# Side-chain swaps in a nanobody directed at a nuclear transport factor 2 family protein

The target is a nuclear transport factor 2 family protein from Streptomycetaceae.

Target sequence: MKTWTEQPAEADVEDTVRRYFEHLRARRIPEAEQLVDHTYTSVRHVLESLWSGSVEADGIVDGEESPFTAGEWERDFSWLDELALADFSWGHTGSHVYVTITYHERVIEVALSFWIKPTDAGWHLSGPATLW

Starting nanobody, numbered sequentially along the chain: QVQLVESGGGLVQAGGSLRLSCAASGSISIFLKMGWYRQAPGKQREVVATSRLILGPKYADSVKGRFTISRDNDKNTVDLQMNNLKPEDTADYYCRAVRWNSDDRLRYYWGQGTQVTVSS

All structures and binding effects here are predicted by computation, and none is measured.

## D104L/R105E

The first template is the starting nanobody. In its CDR3, Asp104 rests against the target's helical Arg44, while Arg105 brings a like charge near that same residue. The predicted effect of swapping both is strongly negative, and the template stays. The variant has no reliable placement on the target. Losing the acid at 104 may outweigh any relief of repulsion at 105, but the swaps cannot be judged separately.

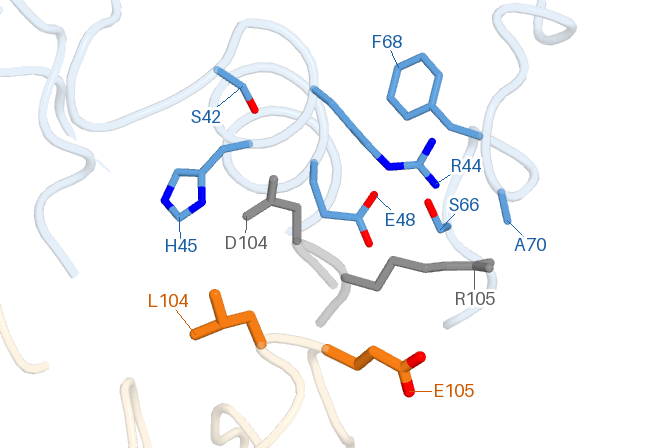
D104L/R105E, overlaid on the template's pose near target Arg44, His45 and Glu48, with old side chains gray, new ones orange and target residues blue. Each close-up shows one of several predicted models, with close polar atoms joined by dashes; the description keeps to bonds found in a majority of the models.

## K33H/R52W

Lys33 in CDR1 forms a salt bridge with the target's Glu56 and touches its terminal Trp132. Arg52 in CDR2 lies against target Glu109 and Trp132. This pair of swaps is predicted to be very harmful and is dropped. No convincing complex emerges, perhaps because bulky rings replace flexible, positively charged side chains in an acidic neighborhood.

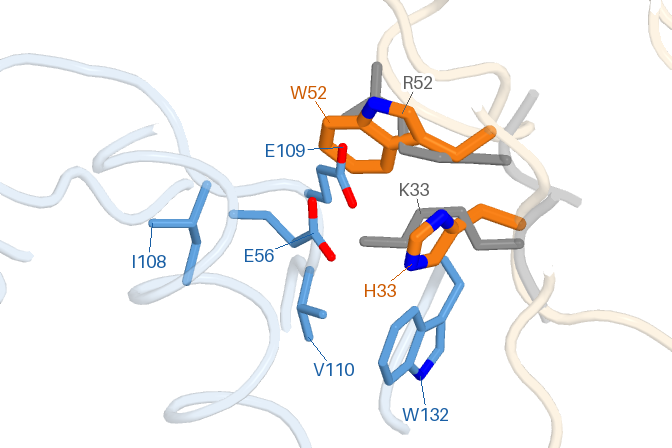
K33H/R52W, with target Glu56, Glu109 and Trp132.

## K33A/Y108H

This variant removes the side chain that links nanobody Lys33 to target Glu56 and Trp132. It also swaps Tyr108 in CDR3, which hydrogen-bonds to the target's Ser52. The predicted effect is strongly positive, and the variant becomes the template.

His108 keeps the bond to Ser52, while Ala33 only grazes target Glu109 and Trp132. Target Glu56 loses its hydrogen bond to nanobody Tyr37 and gains contacts with nanobody Val47, Thr50 and Lys58, the last giving up its salt bridge to Glu109. Smaller side chains may let the surfaces settle together differently, although neither swap can take the credit alone.

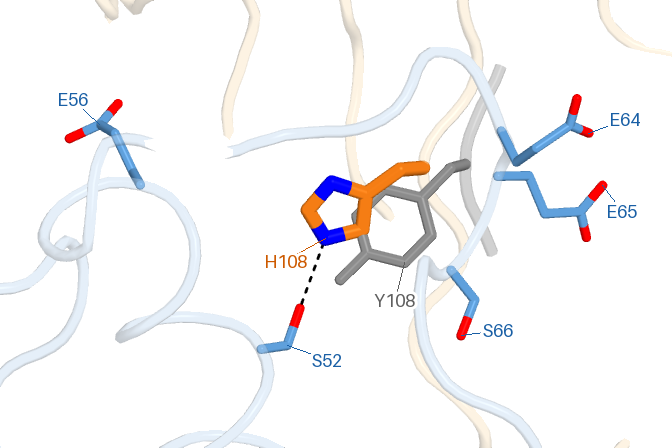
Y108H, with target Ser52 and Glu56.

## N101D

Asn101 in CDR3 has no lasting contact with the target. Swapping it for aspartate is predicted to be harmless but of no real benefit, so the template is kept. Asp101 also finds no steady partner, which probably explains the indifference, though a backbone hydrogen bond between nanobody Asp104 and target Arg44 disappears.

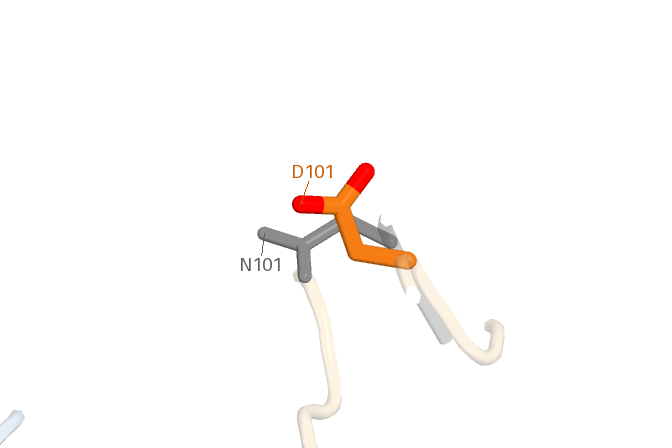
N101D, with no target residue near enough to be drawn.

## D104R

In the current template, Asp104 of CDR3 holds target Arg44 through both a salt bridge and a backbone hydrogen bond. Reversing its charge has a large negative predicted effect and is not retained. The variant cannot be placed with confidence. A likely reason is that an attractive pair becomes a repulsive one, with nanobody Arg105 already close by.

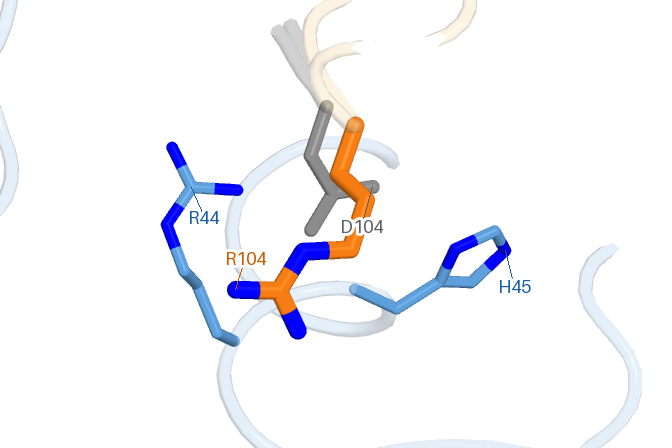
D104R, overlaid on the template's pose beside target Arg44 and His45.

## L32P/D103L

Leu32 in CDR1 leans on target Trp132, whereas Asp103 in CDR3 has no steady partner. Together the swaps are predicted to be very harmful, and the template stands. The binding geometry becomes uncertain. Proline could distort CDR1 and spoil the fit to the tryptophan, though a cost from Leu103 cannot be excluded.

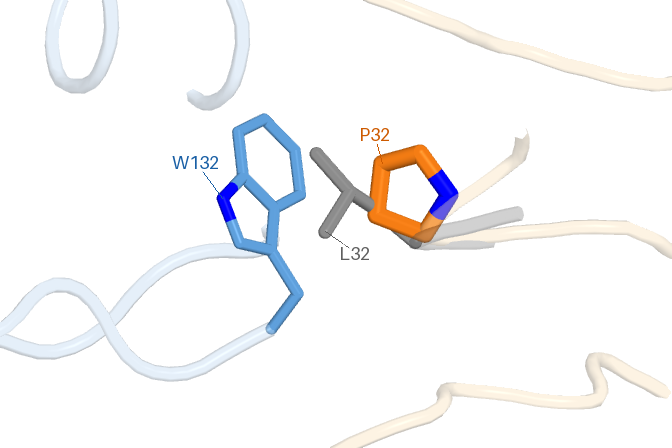
L32P, with target Trp132.

## K58L

Lys58, at the end of CDR2, makes a salt bridge with target Glu56. It also touches target Val107 and hydrogen-bonds to that residue's backbone. The swap to leucine is predicted to be helpful, and it joins K33A/Y108H in the template.

Leu58 nestles against Val107 and Glu109 in a target loop. Nanobody Val47 and Thr50 both leave Glu56: Val47 meets target Arg106, and Thr50 hydrogen-bonds to Glu109. Nanobody Ile54 loses its packing against Trp132. The loop seems better served by a nonpolar neighbor, perhaps because an exposed salt bridge gains little once the cost of shedding water is paid.

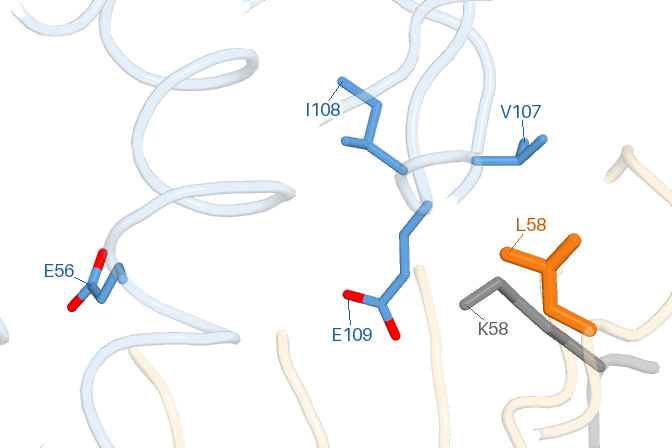
K58L, with target Glu56, Val107, Ile108 and Glu109.

## L32T

Here only Leu32, the CDR1 contact with target Trp132, is swapped. The predicted effect is strongly negative, so leucine stays. Thr32 still reaches the tryptophan. Elsewhere, nanobody Arg107 gains a salt bridge to target Glu65, and nanobody Leu58 loses touch with Glu109. A shorter, more polar side chain may cover the indole less well, but the contacts do not fully explain so large a loss.

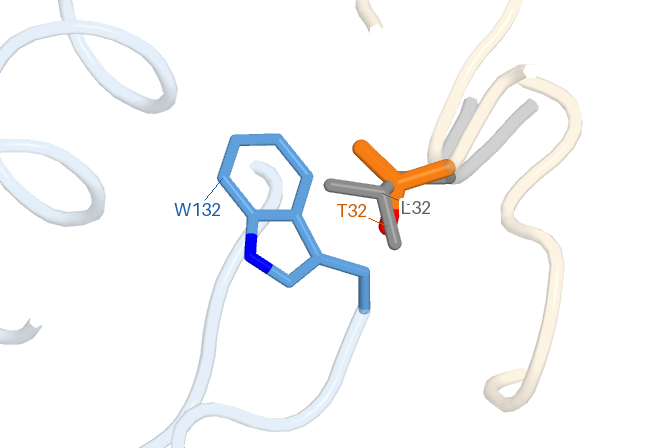
L32T, with target Trp132.

## L106P

Leu106 in CDR3 spans the target's helical Glu48, Ser49 and Ser52 as well as Trp132, and it makes a backbone hydrogen bond with Glu48. Proline here is predicted to be harmful and is set aside.

Pro106 touches only Glu48 and Ser52, and the hydrogen bond is gone. Nanobody Arg105 now meets Glu48, but nanobody Trp100 leaves it, and Asp104 loses both its bonds to target Arg44. Proline lacks leucine's reach and has no backbone NH, so it probably disturbs the neighboring loop residues along with its own contacts.

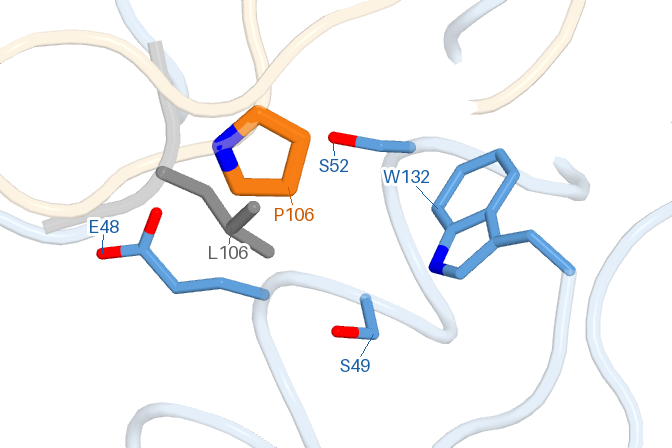
L106P, with target Glu48, Ser49, Ser52 and Trp132.

## T50Y/D104H

Thr50 in CDR2 sits against target Glu109 and hydrogen-bonds to it. Asp104 in CDR3 bonds to target Arg44 and, in this template, to His45 too. A strongly negative effect is predicted, and neither swap is kept. The variant finds no dependable pose. Tyrosine may crowd Glu109, and histidine cannot supply a negative charge for Arg44; either could be responsible.

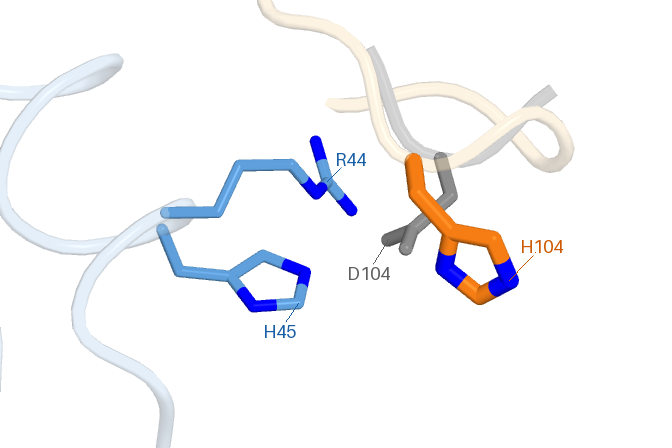
D104H, overlaid on the template's pose beside target Arg44 and His45.

## L55V/R105F

Leu55 in CDR2 contacts Ala111 and Leu131 on the target's strands, along with Trp132, to which it is also hydrogen-bonded backbone to backbone. Arg105 in CDR3 remains near the like-charged target Arg44. The combination is predicted to be very harmful, leaving the template unchanged.

Val55 keeps the backbone bond, but its side chain reaches only Leu131. Phe105 lies against target Arg44, Phe68 and Thr69. The new aromatic contacts may fail to repay the packing lost at 55, or they may themselves be unfavorable.

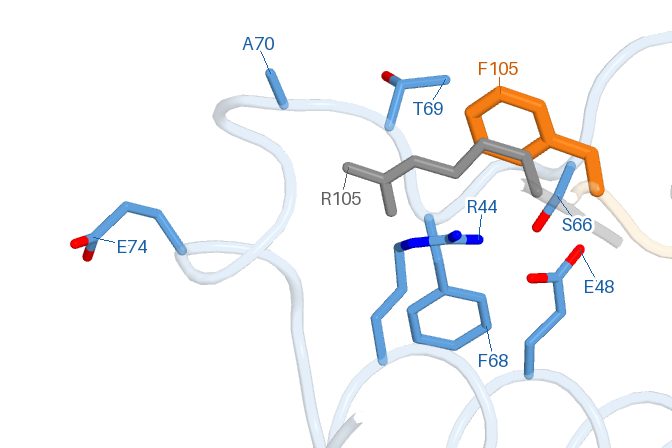
R105F, with target Arg44, Phe68 and Thr69.

## L32F/I54E

Both swapped residues meet target Trp132: Leu32 of CDR1 through its side chain, and Ile54 of CDR2 through a hydrogen bond between backbones. The predicted effect is large and negative, and the pair is discarded. Phe32 still touches the tryptophan, and Glu54 keeps the backbone bond while adding another hydrogen bond to that residue's backbone. These contacts do not account for the loss.

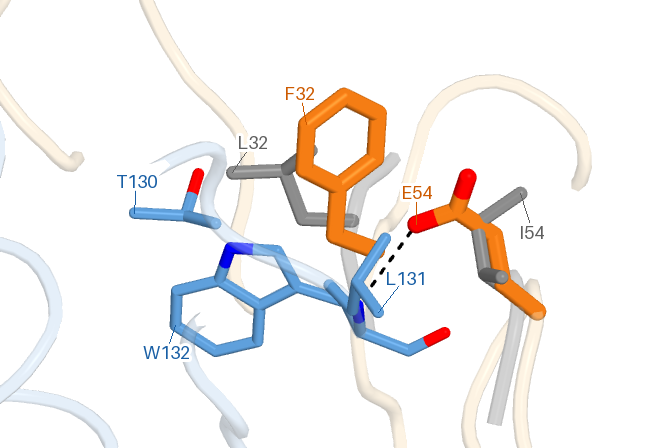
L32F/I54E, with target Thr130, Leu131 and Trp132.

## L32F

This variant swaps Leu32, beside target Trp132, while leaving nanobody Ile54 intact. Phenylalanine alone is predicted to be very harmful and is not adopted. The ring stays against Trp132, and the only contact lost is the hydrogen bond from nanobody Asp104 to target His45.

L32F could therefore account for the preceding result, which leaves the effect of I54E unknown. Since both a smaller and a larger residue fare poorly at 32, the site probably depends on leucine's particular shape.

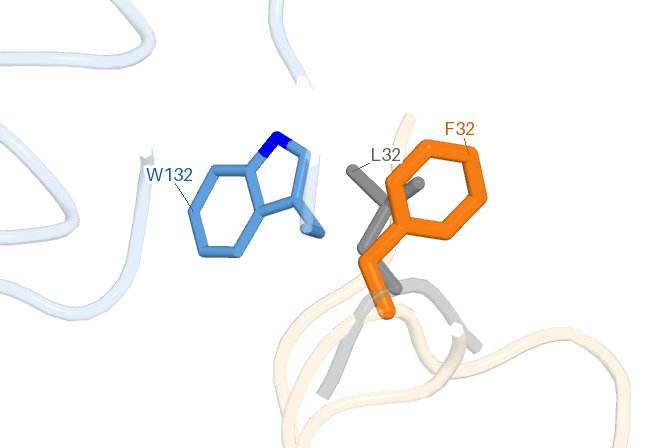
L32F, with target Trp132.

## L55T/R105K

Leu55 of CDR2 covers target Ala111, Leu131 and Trp132, and Arg105 of CDR3 neighbors target Arg44. For this pair the predicted effect is strongly negative, so the template remains. No trustworthy binding arrangement appears. Lysine preserves the charge at 105, which casts suspicion on the short, polar threonine in a nonpolar patch, although that swap is not tested alone.

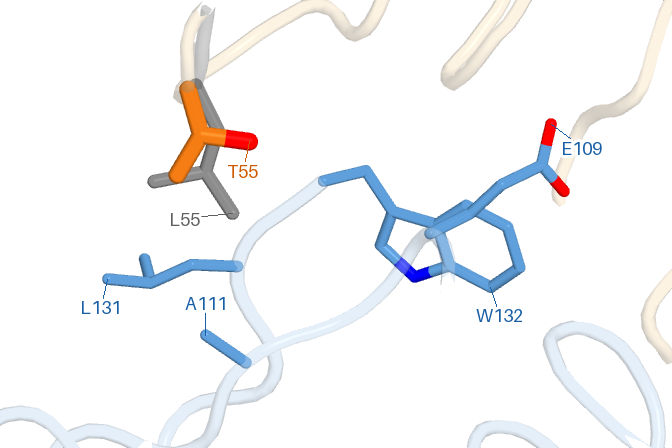
L55T, overlaid on the template's pose among target Glu109, Ala111, Leu131 and Trp132.

## D104S

Asp104 in CDR3 ties the nanobody to target Arg44 and His45. Serine in its place is predicted to be very harmful and is rejected. The variant has no well-defined position on the target. Serine is small and can hydrogen-bond, so crowding or repulsion is an unlikely cause. Every replacement tried at 104 lacks the carboxylate, and its loss is the simplest shared explanation.

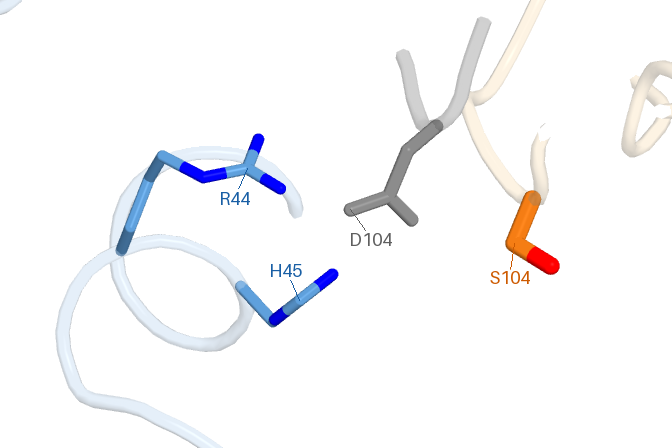
D104S, overlaid on the template's pose beside target Arg44 and His45.

## L32R/T50W

Leu32 in CDR1 rests against target Trp132, and Thr50 in CDR2 hydrogen-bonds to target Glu109. Swapping both has a strongly negative predicted effect, and the template is retained. The complex cannot be modelled with confidence. Arginine probably fits poorly where leucine sat, and tryptophan may be too large for position 50, but their shares are unresolved.

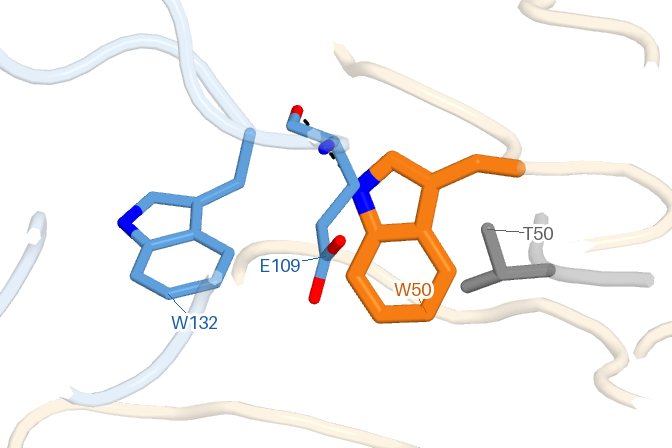
T50W, with target Glu109 and Trp132.

## The resulting design and what the target favors

The best design carries K33A/K58L/Y108H. It is predicted to bind far better than the starting nanobody, with moderate confidence in the modelled interface.

Final sequence: QVQLVESGGGLVQAGGSLRLSCAASGSISIFLAMGWYRQAPGKQREVVATSRLILGPLYADSVKGRFTISRDNDKNTVDLQMNNLKPEDTADYYCRAVRWNSDDRLRHYWGQGTQVTVSS

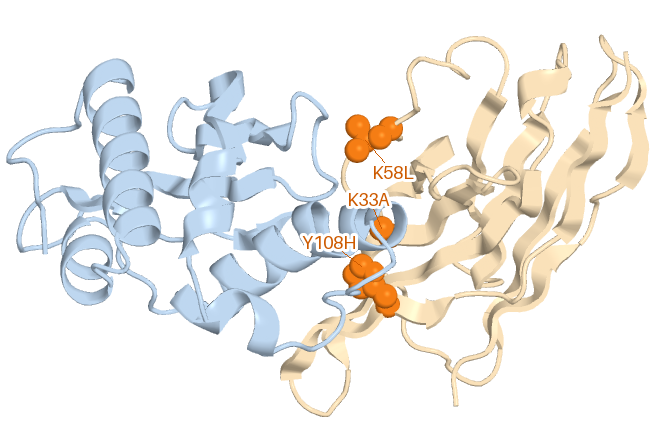
The whole final complex, with the target pale blue, the nanobody pale orange and side chains that differ from the start as orange spheres.

The predictions favor a closely fitted, mostly nonpolar setting for target Trp132, supplied by nanobody Leu32, Ala33, Arg52, Leu55, Val98 and Leu106, with backbone hydrogen bonds from Ile54 and Leu55. Leucine is preferred over the alternatives tried at 32 and 106. It also appears to suit 55, although the evidence there comes from paired swaps.

Along the target's helix, the predictions favor an acidic residue at nanobody position 104, facing Arg44 and His45. Nanobody Trp100 and Leu106 cover target Glu48, and His108 hydrogen-bonds to Ser52, with histidine's benefit seen only together with Ala33. At the target loop bearing Val107 and Glu109, leucine is favored over lysine at nanobody position 58, while the small, polar Thr50 and the basic Arg52 and Arg96 engage the glutamate.

The changes to avoid, on these predictions, are removing the carboxylate at 104, replacing Leu32 and putting proline at 106. Large rings at 50 or 52 and shorter side chains at 55 are suspect, with less certainty. Salt bridges need to be judged individually: the one to target Arg44 appears important, whereas both swaps that remove a lysine paired with target Glu56 belong to the best design.